The target is the gamma-soluble NSF attachment protein from flowering plants (Mesangiospermae).

Target sequence: MASSSADPEKLMAKADKLTKLSFTRWNADWKSATALYEQAAIAYRFRKDNEKAKDAFEKASKGQEMISSPWDAAKHMENAGALAKELGLWNEVSDFYRRASEFYRECGRSQPASDALAKGASALEDKAPEEATKLYDDACTLLEEDGKEQMAFDLYRAAASLYVKLEKVLGCRCIPFKTWFSC

Starting nanobody, numbered sequentially along the chain: QVQLQESGGGLVQAGDSLRLSCAASGRTYSIKGMGWFRQAPGKEREFVAASDEDIIYADSVKGRFTISRNNAKNTVYLQMNSLKPEDTAVYYCVALALDRIRGSSVPYSVMYWGQGTQVTVSS

Computed backbone of the complex, before any changes:
């Protein structure tokens, strides 16, 4: 058993070789590389190297996308989003959870897609409250479009205090609850 | 992200020459190399020539084809001399780029392909 298979830096390097394109090798082996990226991501997270774990999850997500596995691509994006939050990378938090939601929609799954947006919104409430409200709006819209109106209402209700707090800071426009969240 | 437009194909006789051109547009700063592939009817695509750090030719075209590149114009050229009927194919321009996963600093390799230009060599 090779000791290099347990070292996340060596796993990443091996996977990068499998996906590096050249004019004499113009097809990537994403199936093999994705397995290595996933192993590296888990190892980096275990040793608390959040930046490298985030990068490995991003590559693993790309790999799952390239092998037509959007469910696992979404799970990896959610893991990257959680690590981006721990790193204080708020733009990446928003982007990664939006990308996770897009992958869940490709699976035909509106509930997981809405949940991913809500997780991103929750992670952004303190540091990027305006972006958090945009994610909550989109999450609710997905549920309404899927006919899950009670769930959309429950999510709007949970987000209401954030909208009230934001308007107190920025000024307030008094509009009906649903219209207020849609603005 | 990168769009490629080939030109210069056509119908010629064995022994003739043609010059293909390919201009890249879009995110051209990410391009690391440009080259040519070809696909004959009923066959798999095959490498022809490339210009990146080095110039590389397929064995079947060495000495007959010359690749050149104008980096300022993001354009690659393929001068094809001593054409044979076996050179009949659709010729695809390709660009090898190092791009980024959307909204991320994480890079990955990608190959962009043109739509192709037909070269037909009659015997």
């Amino acid at each position: 058993m090779a000791s290099s298979s347990a070292d996340p830096e060596k796993l990443m390097a091996k996977a990068d070789k499998l996906t590096k394109l050249s004019f004499t090798r113009w097809n990537a082996d994403w199936k093999s590389a994705t397995a290595l990226y996933e192993q590296a991501a888990i190892a980096y997270r275990f040793r608390k190297d959040n930046e490298k774990a985030k990068d490995a999850f991003e590559k693993a997500s790309k790999g799952q996308e390239m092998i037509s596995s959007p469910w696992d691509a979404a799970k990896h994006m959610e893991n990257a989003g959680a690590l981006a939050k721990e790193l204080g990378l708020w733009n990446e938090v928003s982007d990664f959870y939006r990308r996770a939601s897009e992958f869940y929609r490709e699976c035909g799954r509106s509930q997981p897609a809405s949940d991913a947006l809500a997780k991103g919104a929750s992670a952004l409430e303190d540091k990027a409250p305006e972006e958090a409200t945009k994610l909550y709006d989109d999450a609710c819209t997905l549920l309404e479009e899927d006919g899950k109106e009670q769930m959309a209402f429950d999510l709007y209700r949970a987000a209401a205090s954030l909208y009230v707090k934001l308007e107190k800071v920025l000024g307030c426009r008094c509009i009906p609850f649903k219209t207020w969240f849609s603005c | 992200q990168v769009q490629l437009q080939e030109s210069g194909g056509g119908l010629v006789q064995a022994g003739d020459s043609l010059r293909l051109s390919c201009a890249a547009s879009g995110r051209t700063y990410s391009i690391k190399g440009m080259g040519w592939f070809r696909q004959a009817p009923g066959k798999e695509r095959e490498f022809v020539a490339a210009s990146d750090e080095d110039i590389i030719y397929a064995d079947s075209v060495k000495g007959r084809f010359t690749i050149s590149r104008n980096n300022a114009k993001n354009t690659v050229y393929l001068q094809m001399n001593s054409l044979k009927p076996e050179d009949t194919a659709v010729y695809y321009c390709v660009a090898l780029a190092l791009d980024r996963i959307r909204g991320s600093s994480v890079p990955y390799s990608v190959m962009y392909w043109g739509q192709g230009t037909q070269v037909t060599v009659s015997s």

All structures and binding effects described here are computed predictions, and none has been measured.

## Round 1: Ser109 to Asn

Problem: What is the predicted net effect on binding of mutating the binder's Ser109 to Asn?

Solution: A large loss. Ser109, in CDR3, rests against the target's loop residues Lys20 and Leu21 and hydrogen-bonds to the Leu21 backbone. With Asn, the complex cannot be modelled reliably, perhaps because the larger amide does not fit. The starting design remains the reference, our best so far.

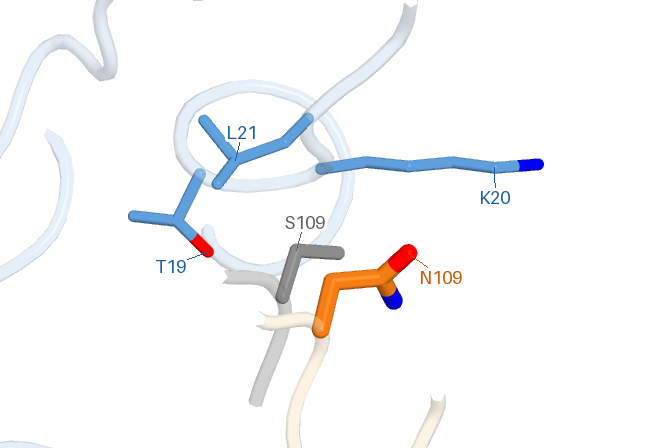
Ser109 to Asn, with the old side chain gray, the new one orange, and target Thr19, Lys20 and Leu21 blue. Dashes in these pictures mark polar contacts in a single prediction; the description keeps to bonds found in a majority of the models.

## Round 2: Val106 to Trp

Problem: Is predicted binding weaker or stronger with Val106 to Trp?

Solution: Neither, so Val stays. Both side chains at this CDR3 position lie against the target's helical Asp55, Glu58 and Lys59. With Trp, binder Tyr108 reaches target Trp30, but other contacts disappear, including binder Ser104's hydrogen bond to Glu58. These changes may cancel out.

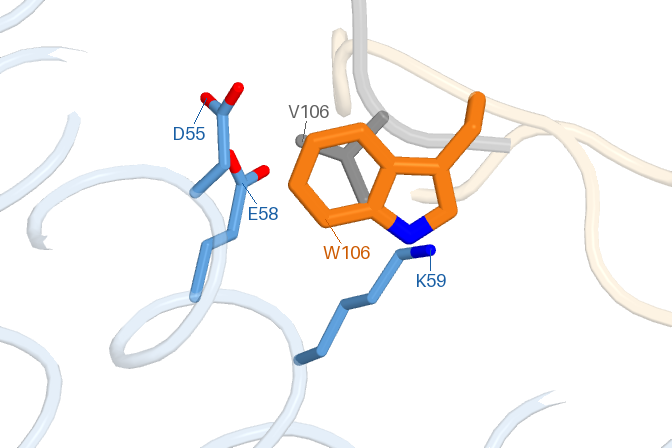
Val106 to Trp beside target Asp55, Glu58 and Lys59.

## Round 3: Val94 to Ala, Leu98 to Glu

Problem: Would Val94 to Ala with Leu98 to Glu, both in CDR3, be a predicted gain or loss?

Solution: A gain, and the pair enters the reference. Val94 presses on the target's Phe23, whereas Ala only grazes it. Binder Phe37 now meets that ring, possibly using the freed space, while binder Arg45 leaves target Trp26. Neither Leu98 nor Glu98 holds a steady contact in this comparison, and the credit cannot be divided between the mutations.

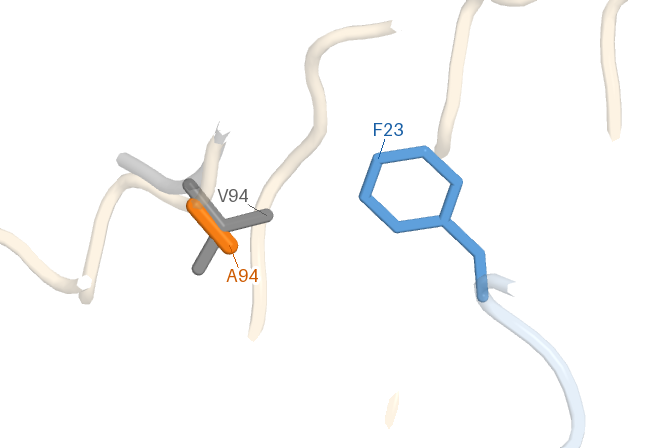
Val94 to Ala beside target Phe23.

## Round 4: Gly33 to Val

Problem: Is Gly33 to Val predicted to be favourable or unfavourable for binding?

Solution: Strongly unfavourable, so Gly stays. This CDR1 glycine just brushes the target's Phe23, and the Val variant yields no dependable pose. A branched side chain may take up room that the ring needs.

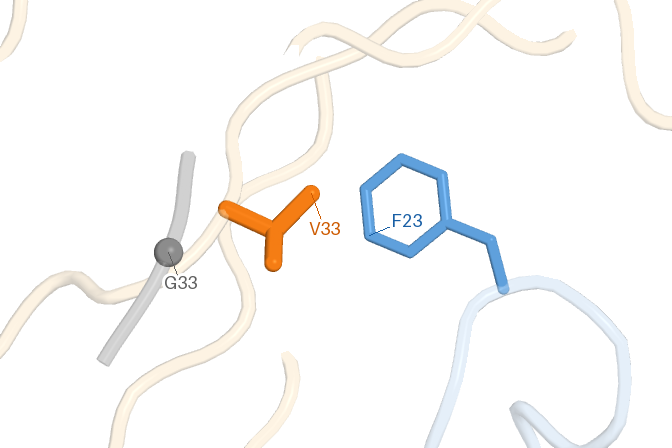
Gly33 to Val beside target Phe23.

## Round 5: Ser109 to Ile

Problem: Going by the predictions, would Ser109 to Ile be worth keeping?

Solution: No, predicted binding declines sharply, and the binder's placement becomes uncertain. Ile is bulkier than Ser and has no hydroxyl to offer the target's Leu21 backbone. Since polar Asn also fares badly, size may matter as well as hydrogen bonding.

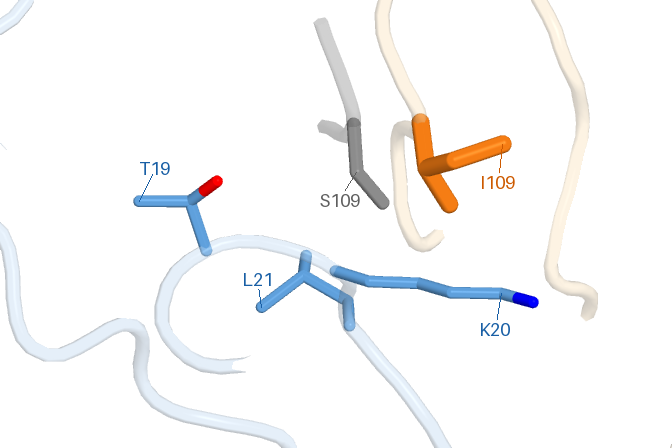
Ser109 to Ile beside target Thr19, Lys20 and Leu21.

## Round 6: Gly103 to Lys

Problem: What is the net effect on modelled binding when the reference takes Gly103 to Lys?

Solution: A net loss, so Gly stays. Gly103, in CDR3, skims the target's Glu92, Asp95 and Phe96. Lys might seem suited to those acids, but it finds no lasting partner. Binder Ile101 gains a contact with target Arg99, while binder Ser104 loses hold of Glu58 and Phe96, suggesting that the loop shifts.

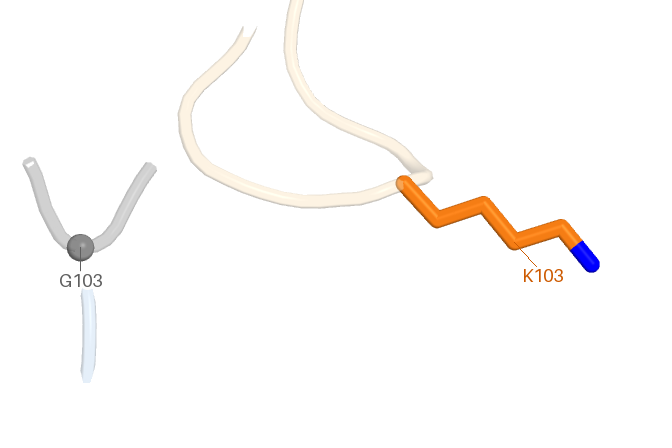
Gly103 to Lys, with the old binder overlaid on the new pose and no target residue close enough to draw.

## Round 7: Val106 to Leu

Problem: Is the binder with Val106 to Leu predicted to bind more weakly or more strongly?

Solution: More strongly, and Leu joins the reference. It touches the same target residues as Val: Asp55, Glu58 and Lys59. Nearby, binder Ile101 moves from Glu58 to Lys59, and binder Arg102 settles against target Arg99. Charged side chains have hydrocarbon stems, and Leu may cover these better than short Val, without Trp's bulk.

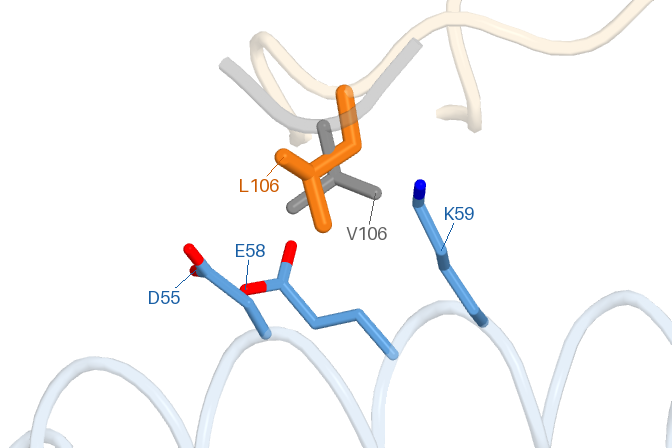
Val106 to Leu beside target Asp55, Glu58 and Lys59.

## Round 8: Leu106 to Gln

Problem: Would Leu106 to Gln be a gain or a loss for predicted binding?

Solution: Neither one, so Leu stays. Gln still lies against the target's Asp55 and Glu58, giving up the Lys59 contact but hydrogen-bonding to Asp55. The site seems to accept a medium-length side chain, polar or not.

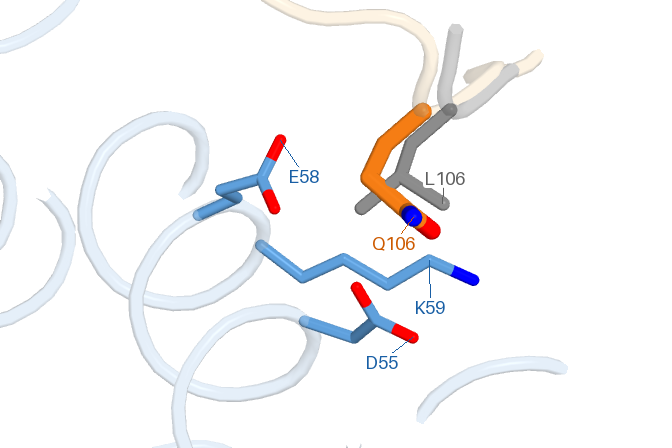
Leu106 to Gln beside target Asp55, Glu58 and Lys59.

## Round 9: Arg102 to Gly

Problem: Does Arg102 to Gly look favourable or unfavourable in the prediction?

Solution: Unfavourable, so Arg stays. The binder's Arg102, in CDR3, forms a salt bridge with the target's Glu102 and leans on its Arg99. Gly loses the bridge and nearly all of that packing, which apparently outweighs any relief from separating the positive charges.

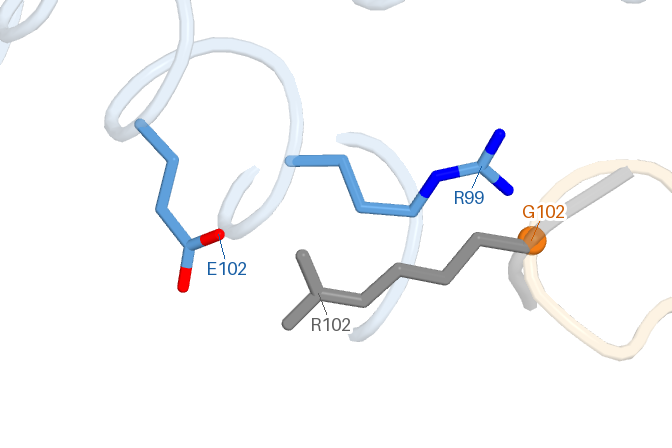
Arg102 to Gly beside target Arg99 and Glu102.

## Round 10: Arg100 to Pro

Problem: If Arg100 to Pro were adopted, would it be worth keeping for binding?

Solution: Yes, predicted binding improves, and Pro enters the reference. Neither residue at this CDR3 position engages the target consistently, so contacts do not explain the gain. Proline restricts the backbone and might steady the loop in its bound shape.

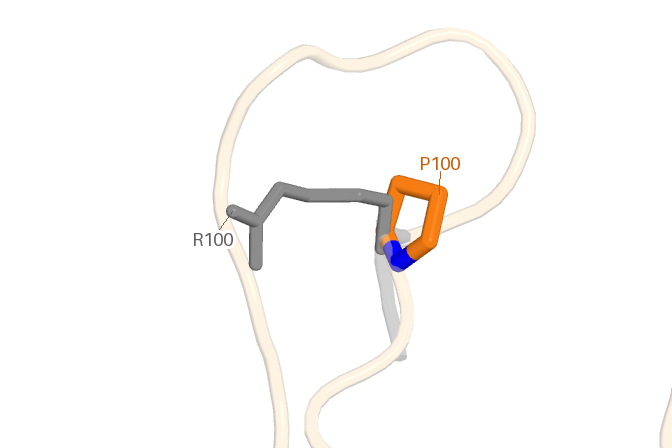
Arg100 to Pro, with no target residue close enough to draw.

## Round 11: Ser109 to Val

Problem: What net effect is expected from Ser109 to Val?

Solution: A large loss in predicted binding, with no trustworthy pose, so Ser stays. Val is smaller than Ile, but it is still branched and cannot hydrogen-bond through its side chain. The target's Lys20 and Leu21 appear to need a partner that is both small and polar.

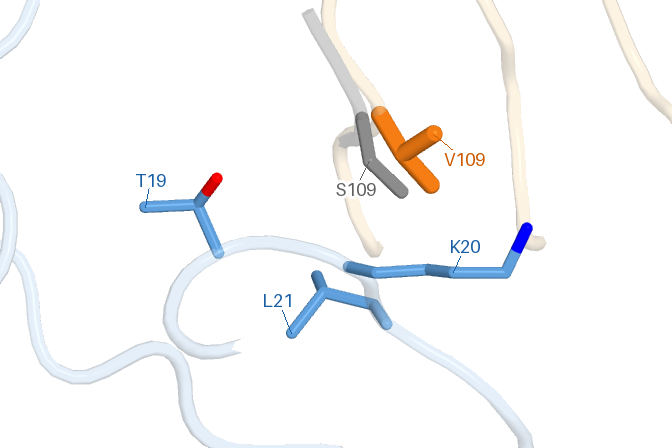
Ser109 to Val beside target Thr19, Lys20 and Leu21.

## Round 12: Ala94 to Tyr, Ile101 to Lys

Problem: Is modelled binding weaker or stronger with Ala94 to Tyr and Ile101 to Lys together?

Solution: Much weaker, and neither is kept. In the reference, Ala94 grazes the target's Phe23, and Ile101 in CDR3 lies along its Lys59 and Lys62. The variant cannot be placed reliably. Tyr could crowd Phe23, and Lys could repel the target's lysines, so either mutation or both may be responsible.

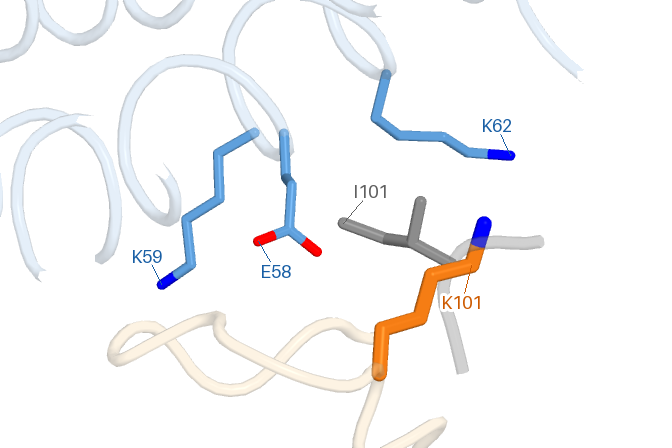
Ile101 to Lys near target Glu58, Lys59 and Lys62, with the variant overlaid on the earlier design's pose.

## Round 13: Ser104 to Arg

Problem: Would Ser104 to Arg bring a predicted gain or loss?

Solution: A large loss, so Ser stays. Ser104, in CDR3, hydrogen-bonds to the target's Glu58. Arg forms salt bridges with Glu58 and Glu92 and touches Phe96, but also approaches the target's positive Lys54. These contacts do not readily explain so large a drop, though repulsion and the cost of burying a long, charged side chain may contribute.

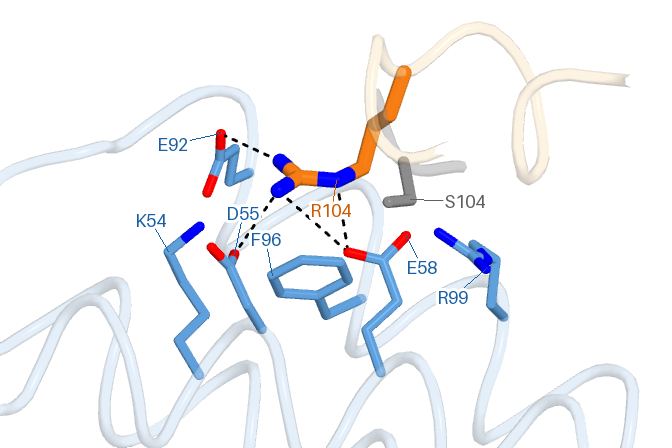
Ser104 to Arg among target Lys54, Asp55, Glu58, Glu92, Phe96 and Arg99.

## Round 14: Gly103 to Leu

Problem: Is Gly103 to Leu expected to be favourable or unfavourable for binding?

Solution: Very unfavourable, so Gly stays. Where Gly brushes the target's Asp95 and Phe96, Leu sits against Asn91 and Asp95, and binder Arg102 gains a salt bridge to Asp95. The added contacts do not account for the loss. With Lys also worse, the loop may need glycine's small size or backbone freedom.

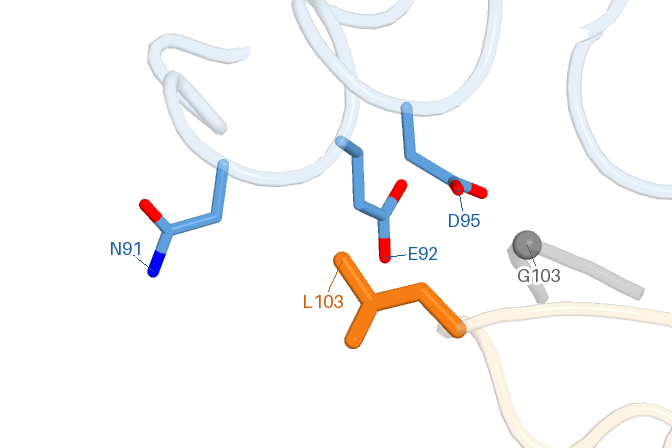
Gly103 to Leu beside target Asn91, Glu92 and Asp95.

## Round 15: Ile101 to Gly

Problem: Would the predictions support keeping Ile101 to Gly?

Solution: No, modelled binding falls steeply. Gly abandons Ile's contacts with the target's Lys59 and Lys62. Binder residues 104 to 106 find new contacts, but Ser104 loses its hydrogen bond to Glu58 and Tyr108 leaves Trp30. A salt bridge that binder Glu98 makes with target Lys20 in the current reference also breaks. Ile101 probably braces much of CDR3.

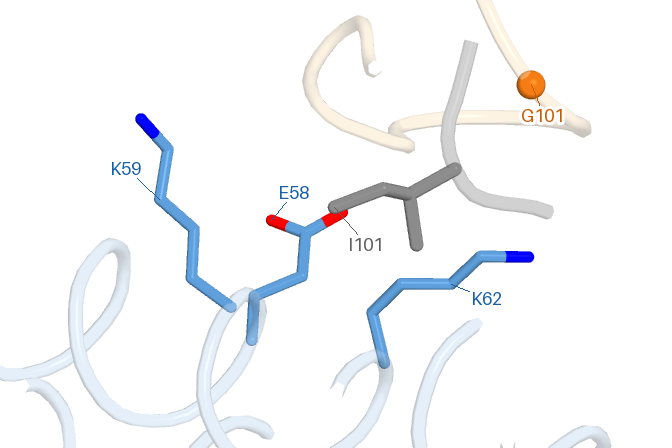
Ile101 to Gly beside target Glu58, Lys59 and Lys62.

## Round 16: Ser104 to Gly, Ser105 to Gly

Problem: What is the computed net effect of Ser104 to Gly combined with Ser105 to Gly?

Solution: A net loss, so both serines stay. Position 104 loses its hydrogen bond to the target's Glu58, and position 105 goes from grazing Glu92 to grazing Glu58. Binder Ile101 and the Leu106 backbone pick up Glu58, seemingly without compensating. The lost bond or a floppier CDR3 could be the cause, and neither mutation can be singled out.

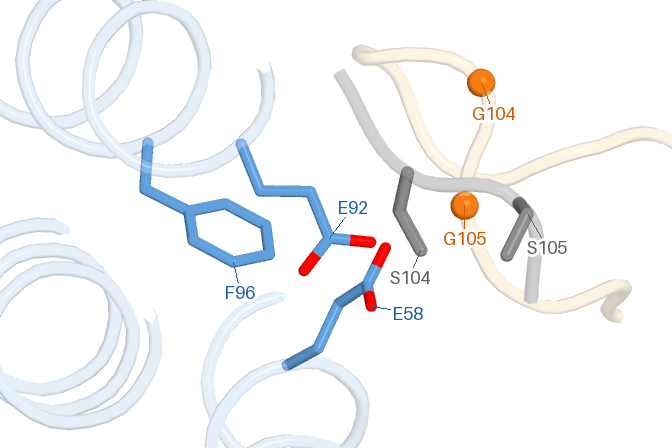
Ser104 to Gly and Ser105 to Gly near target Glu58, Glu92 and Phe96.

## Round 17: Leu106 to Ser

Problem: Weaker or stronger in the prediction: the binder with Leu106 to Ser?

Solution: Far weaker, so Leu stays. Of Leu's target partners Asp55, Glu58 and Lys59, Ser keeps only a faint touch on Lys59. Binder Ser104 also loses its bond to Glu58, although Arg102 gains a salt bridge to target Asp95. Because polar Gln is tolerated, the likely trouble is that Ser is too small.

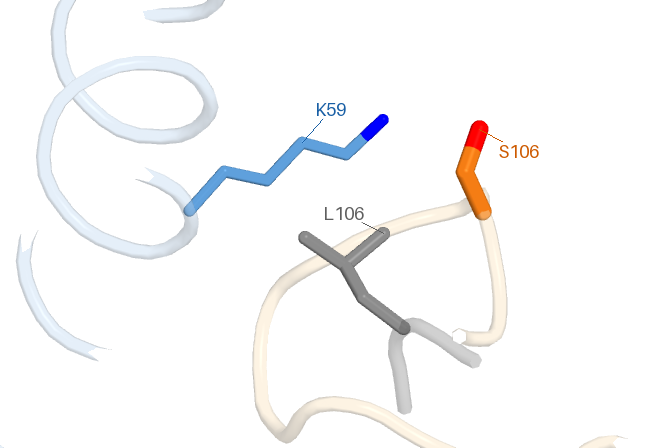
Leu106 to Ser beside target Lys59, with the old binder overlaid on the new pose.

## Round 18: Asp52 to Ser, Glu98 to Leu

Problem: Would Asp52 to Ser together with Glu98 to Leu be a gain or a loss for predicted binding?

Solution: A large loss, with no reliable pose, and neither is kept. Asp52, in CDR2, borders the target's Phe23, while Glu98 pairs with its Lys20. Leu cannot form that salt bridge, and Ser may cover Phe23 less well. Leu98 is compatible with a pose in the starting design, but the separate effects here are unknown.

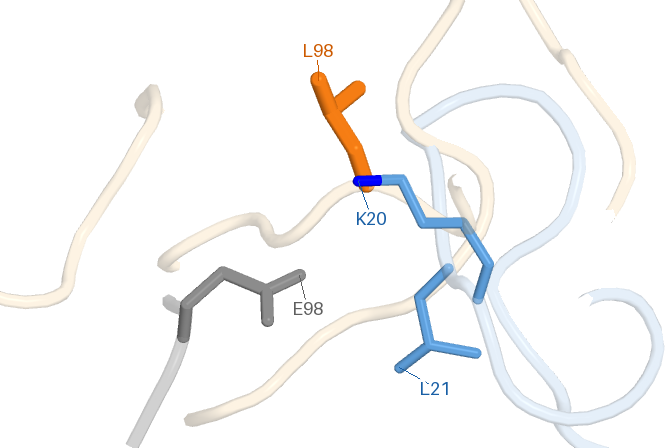
Glu98 to Leu near target Lys20 and Leu21, with the variant overlaid on the earlier design's pose.

## What the predictions favor

The best design is the reference from round 10, carrying Val94 to Ala, Leu98 to Glu, Arg100 to Pro and Val106 to Leu. It is predicted to bind far better than the start, with a confidently modelled interface.

Final sequence: QVQLQESGGGLVQAGDSLRLSCAASGRTYSIKGMGWFRQAPGKEREFVAASDEDIIYADSVKGRFTISRNNAKNTVYLQMNSLKPEDTAVYYCAALAEDPIRGSSLPYSVMYWGQGTQVTVSS

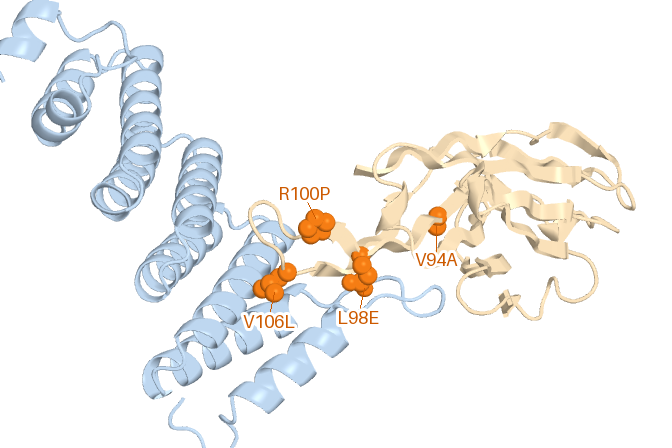
The final complex, with the target pale blue, the binder pale orange and the side chains that differ from the start as orange spheres.

At the target's loop, the predictions favor a largely hydrophobic cradle for Leu21, Phe23 and Trp26, built from binder Phe37, Phe47, Ala50, Leu96, Met111 and Trp113, with Asp52 alongside. They favor Gly33 near Phe23 and a small Ser109 bonded to the Leu21 backbone. The best design also has Ala94 by Phe23 and Glu98 paired with Lys20, though neither is tested alone.

Along the target's helices, they favor Ile101 against Lys59 and Lys62, and a medium-length Leu or Gln at 106 against Asp55 and Glu58. Binder Ser104 hydrogen-bonds to Glu58, Arg102 pairs with target Glu102, and Tyr108 meets Trp30 and Lys62. Within CDR3, Pro100 and Gly103 are preferred, probably for the shape they give the loop.

The predictions argue against enlarging binder positions 33, 103 and 109, stripping 101, 102 or 106 down to a tiny residue, and placing Lys at 103 or Arg at 104 just because target acids lie nearby.